Biochemist: Which surface does this minibinder cover on its target, a FaeA-like family protein from Enterobacteriaceae?

The target sequence: MKPGIDELMREYLENQKKHFGKTLFSTREIADAVGLTIYQVRGYLEMLQSSGVVEKVNSGRGRAGQWTLL

The starting binder, 93 residues: SGVDYGELYEILEGIKVEINEKTGDFKFASDADRQKAIRELRREISMAEPNLSDLQMKINFRPTKKTIKAFRKLRRFINGVKKVLKKVEALSQ

Structural biologist: It covers helical patches around target Thr27, Arg28, Ile38, Tyr39 and Arg42, plus neighbouring loops. All structures and binding effects here are computed, and would need confirming by experiment.

Biochemist: Binder Leu74, in helix 3, rests against target Tyr39. Would Leu74Arg be a gain or a loss for binding?

Structural biologist: A predicted loss. No reliable binding arrangement emerges, so I can only infer that charge suits this aromatic neighbour poorly.

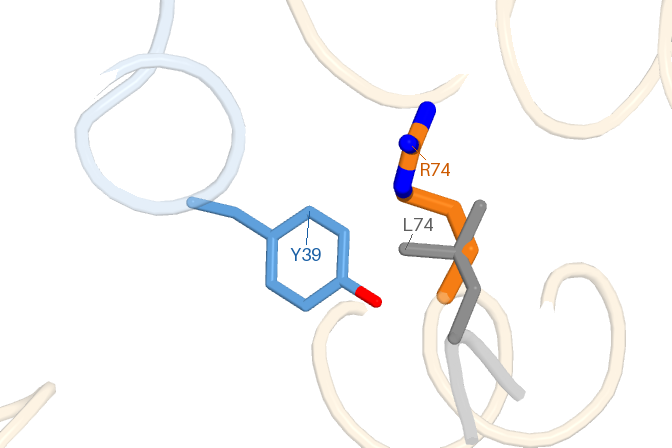
Leu74Arg beside target Tyr39, with the old side chain gray, the new one orange and target residues blue. The close-ups each come from a single predicted structure, whose polar contacts are dashed; the text goes by what most predictions agree on, which may be fewer bonds.

Biochemist: Binder Glu10, in helix 1, forms a salt bridge with target Arg42, hydrogen-bonds to Thr27 and the Gly65 backbone, and touches Ile38 and Ala64. With Glu10Trp, is binding tightened or loosened?

Structural biologist: Greatly loosened, the prediction says. The binder's placement is uncertain, but a bulky, neutral ring probably cannot replace that polar network.

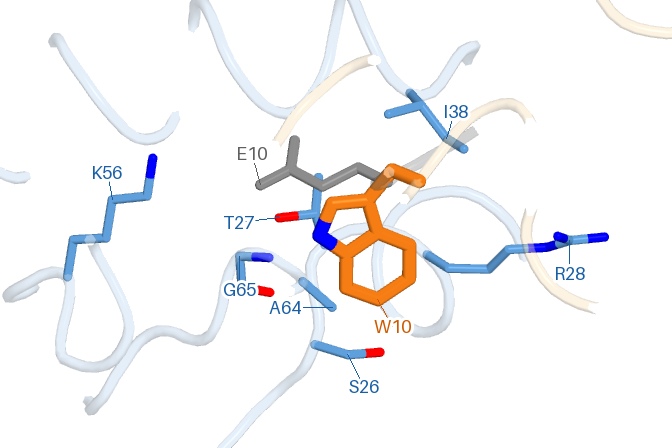
Glu10Trp among target residues including Thr27, Ile38, Ala64 and Gly65.

Biochemist: Next door, binder Ile11 touches target Ile38, and its backbone hydrogen-bonds to Arg28. Is binding preserved in the Ile11Tyr variant?

Structural biologist: No, predicted binding is reduced. There is no dependable structure to inspect, though tyrosine may be too large here.

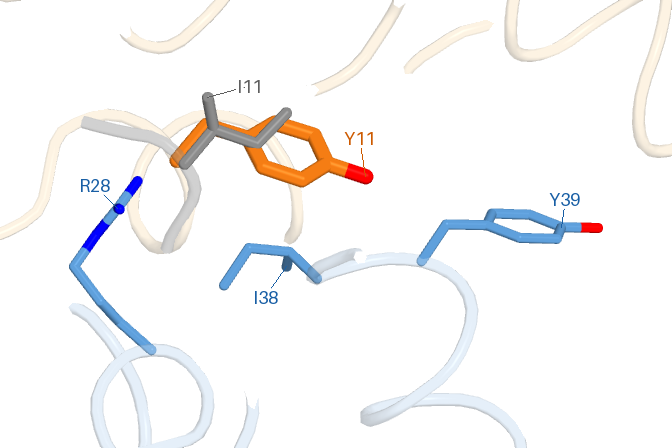
Ile11Tyr with target Arg28, Ile38 and Tyr39.

Biochemist: Binder Phe77, in helix 3, lies against target Tyr39. Does Phe77Tyr reduce affinity?

Structural biologist: No, predicted affinity rises sharply, making this the incumbent, the design we build on. The ring still meets Tyr39. Binder Glu44 gains a hydrogen bond to that residue's backbone, and binder Tyr9 reaches target Ala64, while binder Glu10 loses target Ile38 and Gly65. The new hydroxyl shows no hydrogen bond to the target, so the benefit may come from a subtle reseating.

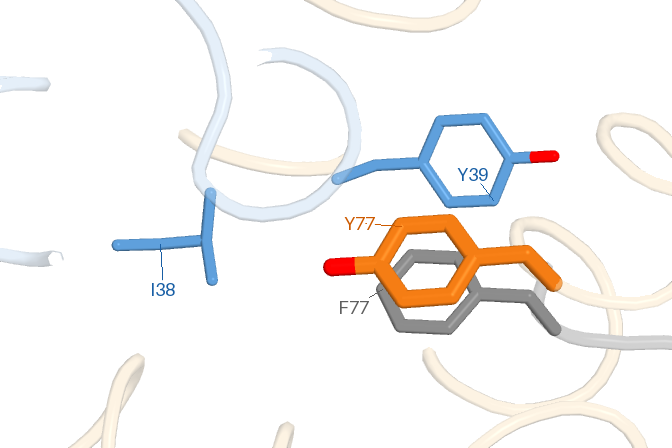
Phe77Tyr with target Ile38 and Tyr39.

Biochemist: Binder Glu44, in helix 2, now touches target Thr37 and Ile38 and hydrogen-bonds to the backbone of Ile38 and Tyr39. Is Glu44Leu a gain or a loss?

Structural biologist: A large computed loss, with no trustworthy pose. Leucine's side chain cannot accept hydrogen bonds, which is the likely trouble.

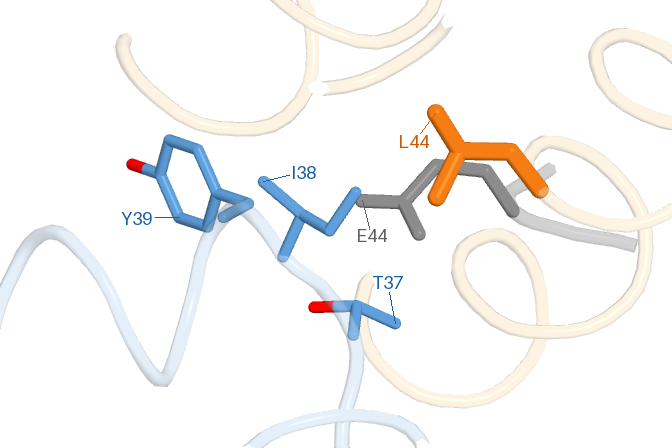
Glu44Leu with target Thr37, Ile38 and Tyr39.

Biochemist: In the incumbent, Glu10 pairs with target Arg42 and Lys56, hydrogen-bonds to Thr27 and touches Ala64. Does Glu10Asp tighten or loosen binding?

Structural biologist: It tightens predicted binding, and joins Phe77Tyr in the incumbent. Aspartate keeps the Arg42 salt bridge, touches Thr27 and Ile38, and recovers the hydrogen bond to the target's Gly65 backbone. The Lys56 pairing and Thr27 hydrogen bond go, and neither it nor binder Tyr9 touches Ala64. Perhaps the shorter acid simply fits better.

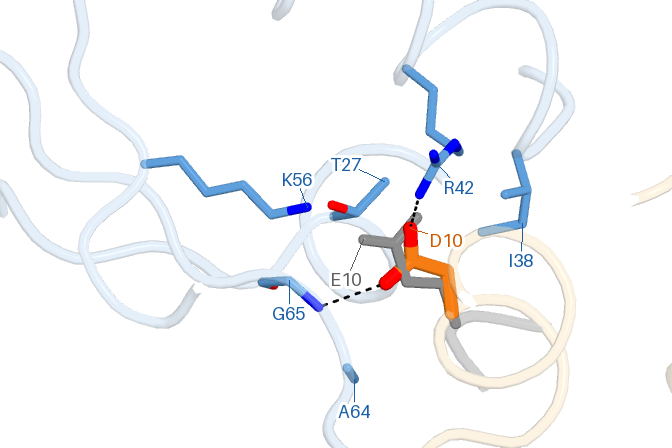
Glu10Asp among target residues including Thr27, Ile38, Arg42 and Gly65.

Biochemist: Binder Met47, in helix 2, leans on target Leu36 and Thr37. Is binding preserved with Met47Leu?

Structural biologist: Yes, essentially preserved in the model, and the incumbent stays. Leucine only grazes those residues, suggesting that close packing there contributes little.

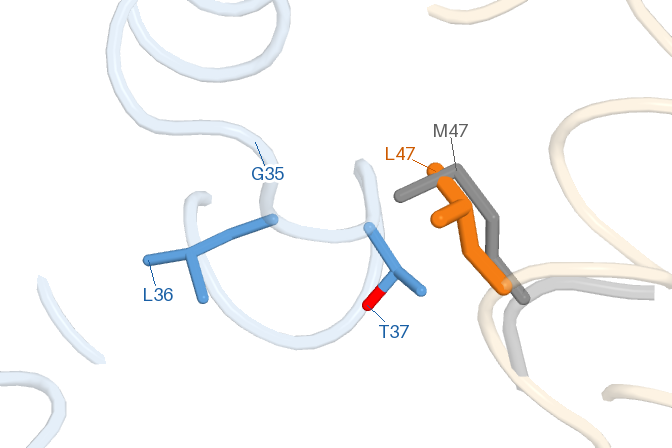
Met47Leu with target Gly35, Leu36 and Thr37.

Biochemist: Binder Asp4, in a loop, makes a salt bridge with target Arg42. Does Asp4Trp reduce affinity?

Structural biologist: No, computed affinity seems steady, and Asp4 stays. Tryptophan finds no lasting target contact, so that bridge looks dispensable, perhaps because binder Asp10 also pairs with Arg42.

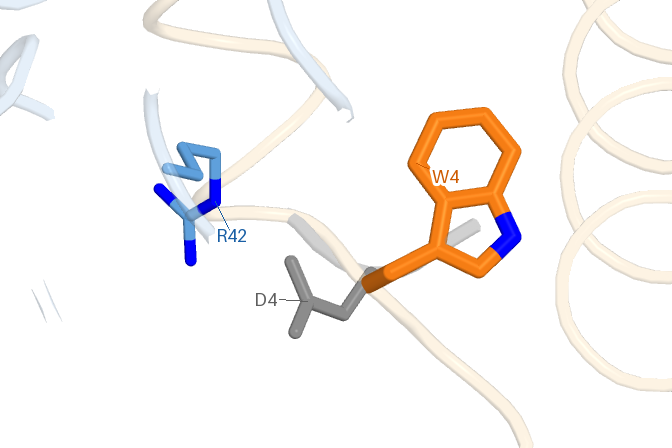
Asp4Trp with target Arg42.

Biochemist: Back at binder Met47, against target Leu36 and Thr37, would Met47Phe be a gain or a loss?

Structural biologist: A loss, as modelled. The ring just brushes target Gly35, Leu36 and Thr37. Leucine is tolerated with similarly faint contact, so I suspect the ring's bulk or rigidity.

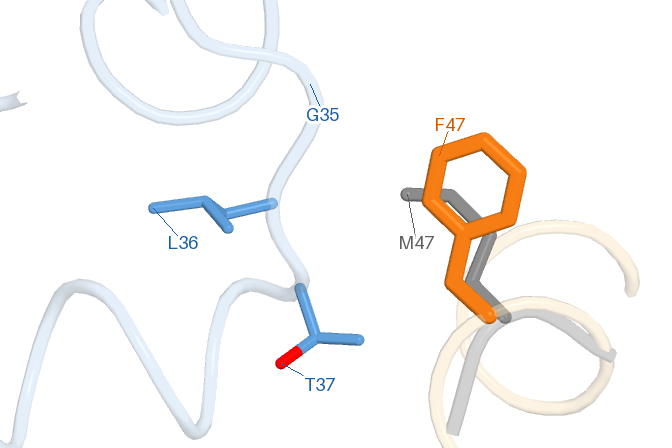
Met47Phe with target Gly35, Leu36 and Thr37.

Biochemist: Glu44Trp replaces the binder acid that holds the backbone of target Ile38 and Tyr39. Tightened or loosened?

Structural biologist: Much loosened, by prediction. Tryptophan touches Ile38 but makes neither hydrogen bond. Binder Glu7 picks up contacts with target Ile38 and Tyr39, while binder Gly6 loses its hydrogen bond to target Arg42 and binder Ile11 leaves Ile38. That rearrangement apparently cannot compensate for the missing acid.

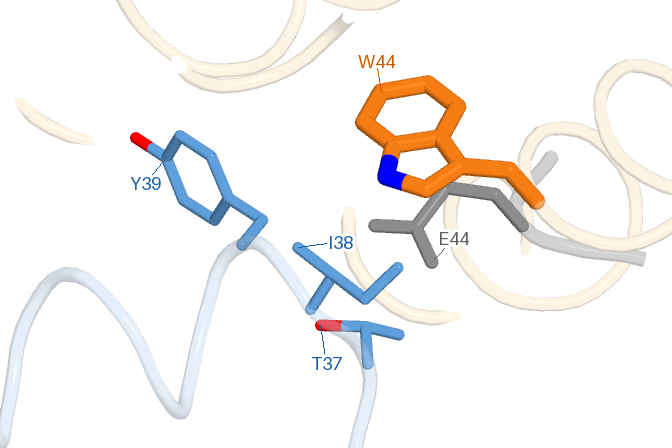
Glu44Trp with target Thr37, Ile38 and Tyr39.

Biochemist: Binder Glu7, in helix 1, sits against target Arg42. Is binding preserved in the Glu7Asp variant?

Structural biologist: Yes, it is expected to be about the same, so the incumbent stands. Aspartate forms a salt bridge with Arg42, which may add little with other acids already there.

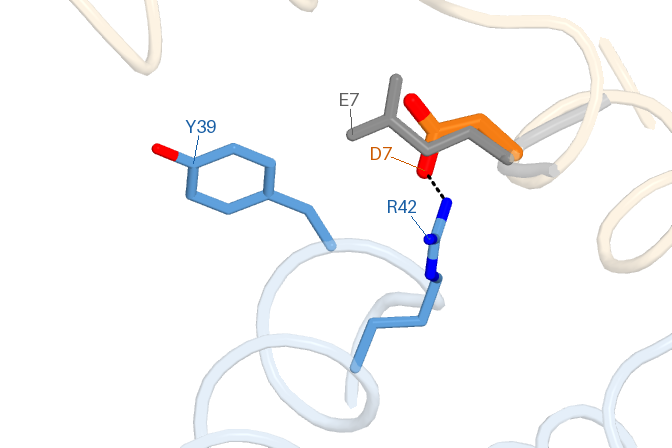
Glu7Asp with target Tyr39 and Arg42.

Biochemist: Does Glu44Val, at the binder's link to the target's Ile38 and Tyr39 backbone, reduce affinity?

Structural biologist: Yes, predicted affinity falls steeply. Valine makes no consistent target contact, although binder Glu7 gains a salt bridge with target Arg42. Hydrophobic replacements of very different sizes all fare badly, which points to glutamate's hydrogen bonds.

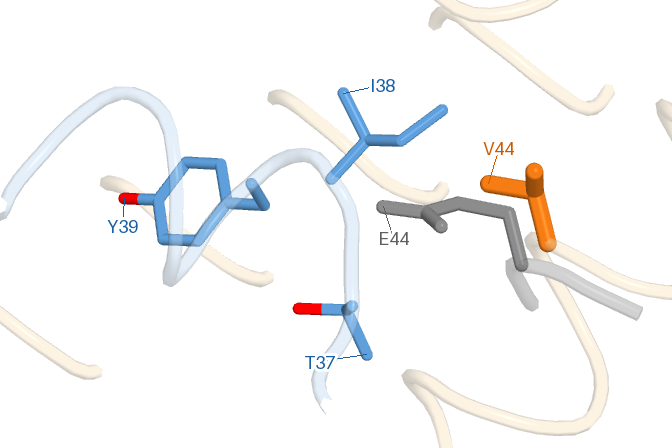
Glu44Val with target Thr37, Ile38 and Tyr39.

Biochemist: Binder Ile11 still contacts target Ile38 and Arg28. Would Ile11Leu be a gain or a loss?

Structural biologist: Neither, in the prediction, so isoleucine stays. Leucine keeps both the Ile38 contact and the backbone hydrogen bond to Arg28. A similarly sized aliphatic side chain seems sufficient.

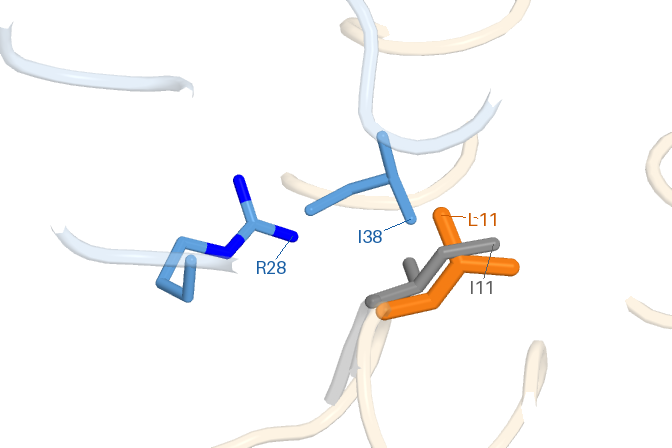
Ile11Leu with target Arg28 and Ile38.

Biochemist: With Met47Tyr, where the binder's methionine meets target Leu36 and Thr37, is binding tightened or loosened?

Structural biologist: Loosened, going by the model. Like phenylalanine, tyrosine merely skims target Gly35, Leu36 and Thr37, reinforcing the idea that this loop offers rings a poor seat.

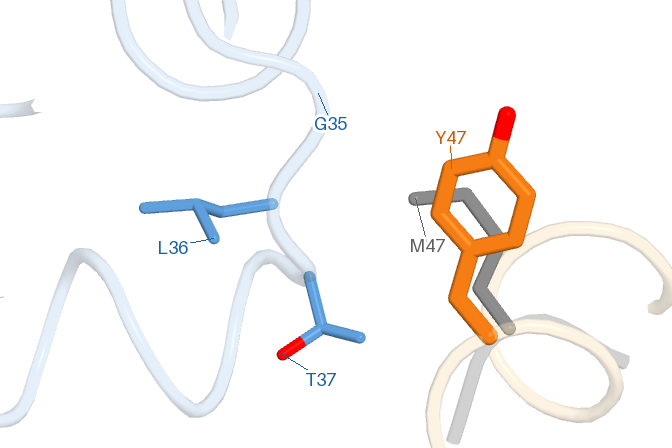
Met47Tyr with target Gly35, Leu36 and Thr37.

Biochemist: Glu7Ala shortens the binder side chain lying against target Arg42. Is binding preserved?

Structural biologist: Preserved and improved, as computed, and this becomes the incumbent. Alanine still touches Arg42, so the contacts don't explain the gain. Its strong helix preference might steady helix 1.

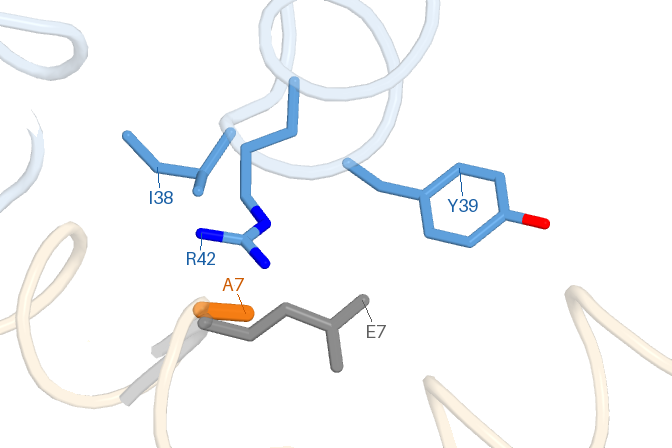
Glu7Ala with target Ile38, Tyr39 and Arg42.

Biochemist: Binder Leu74 remains against target Tyr39. Does Leu74Asp reduce affinity?

Structural biologist: Yes, modelled affinity decreases. Aspartate touches Tyr39 and even hydrogen-bonds to it, while binder Asp4 loses its bridge to target Arg42. Since arginine also fares worse, partly burying either charge here probably costs more than it returns.

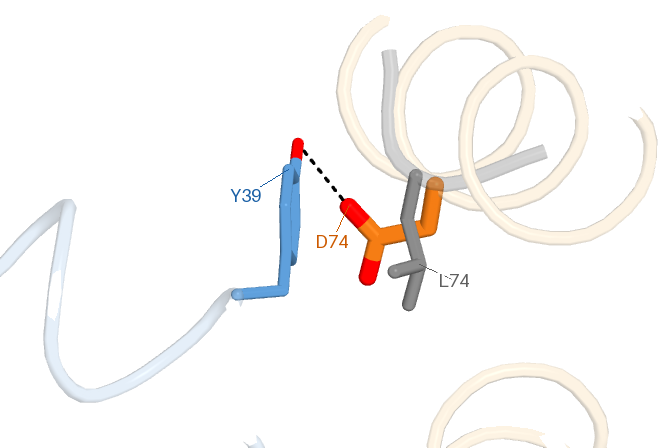
Leu74Asp with target Tyr39.

Biochemist: Which design ranks best overall?

Structural biologist: Glu7Ala+Glu10Asp+Phe77Tyr. It is predicted to bind far better than the start, with a confidently modelled interface.

Its sequence: SGVDYGALYDILEGIKVEINEKTGDFKFASDADRQKAIRELRREISMAEPNLSDLQMKINFRPTKKTIKAFRKLRRYINGVKKVLKKVEALSQ

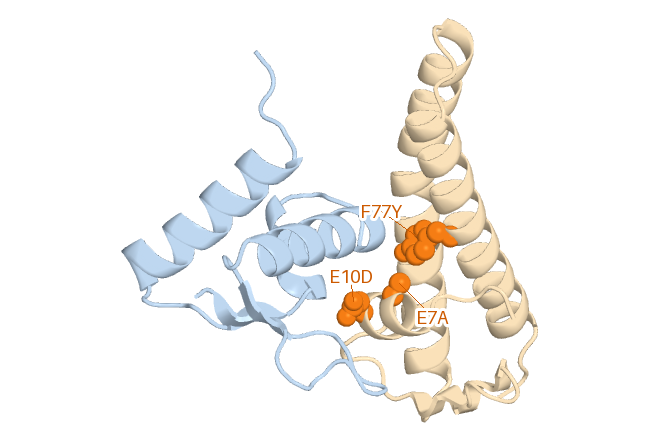
The final complex, target pale blue and binder pale orange, with the side chains changed by Glu7Ala+Glu10Asp+Phe77Tyr as orange spheres.

Biochemist: So what does this target want from a binder?

Structural biologist: The predictions favor two acidic anchors on the binder: glutamate at 44, hydrogen-bonded to the backbone of target Ile38 and Tyr39, and an acid at 10, preferably aspartate, facing target Arg42 and Gly65. Against target Tyr39, they favor binder Leu74, and tyrosine over phenylalanine at 77. Binder position 11 suits isoleucine or leucine, 47 suits methionine or leucine, and 7 does best with alanine. Binder Glu13 and Glu40 also meet target Arg28, but their importance is untested.

They disfavor hydrophobic replacements at binder position 44, tryptophan at 10, aromatic rings at 11 or 47, and either charge at 74. Extra salt bridges to target Arg42, from binder position 4 or 7, are expected to add little.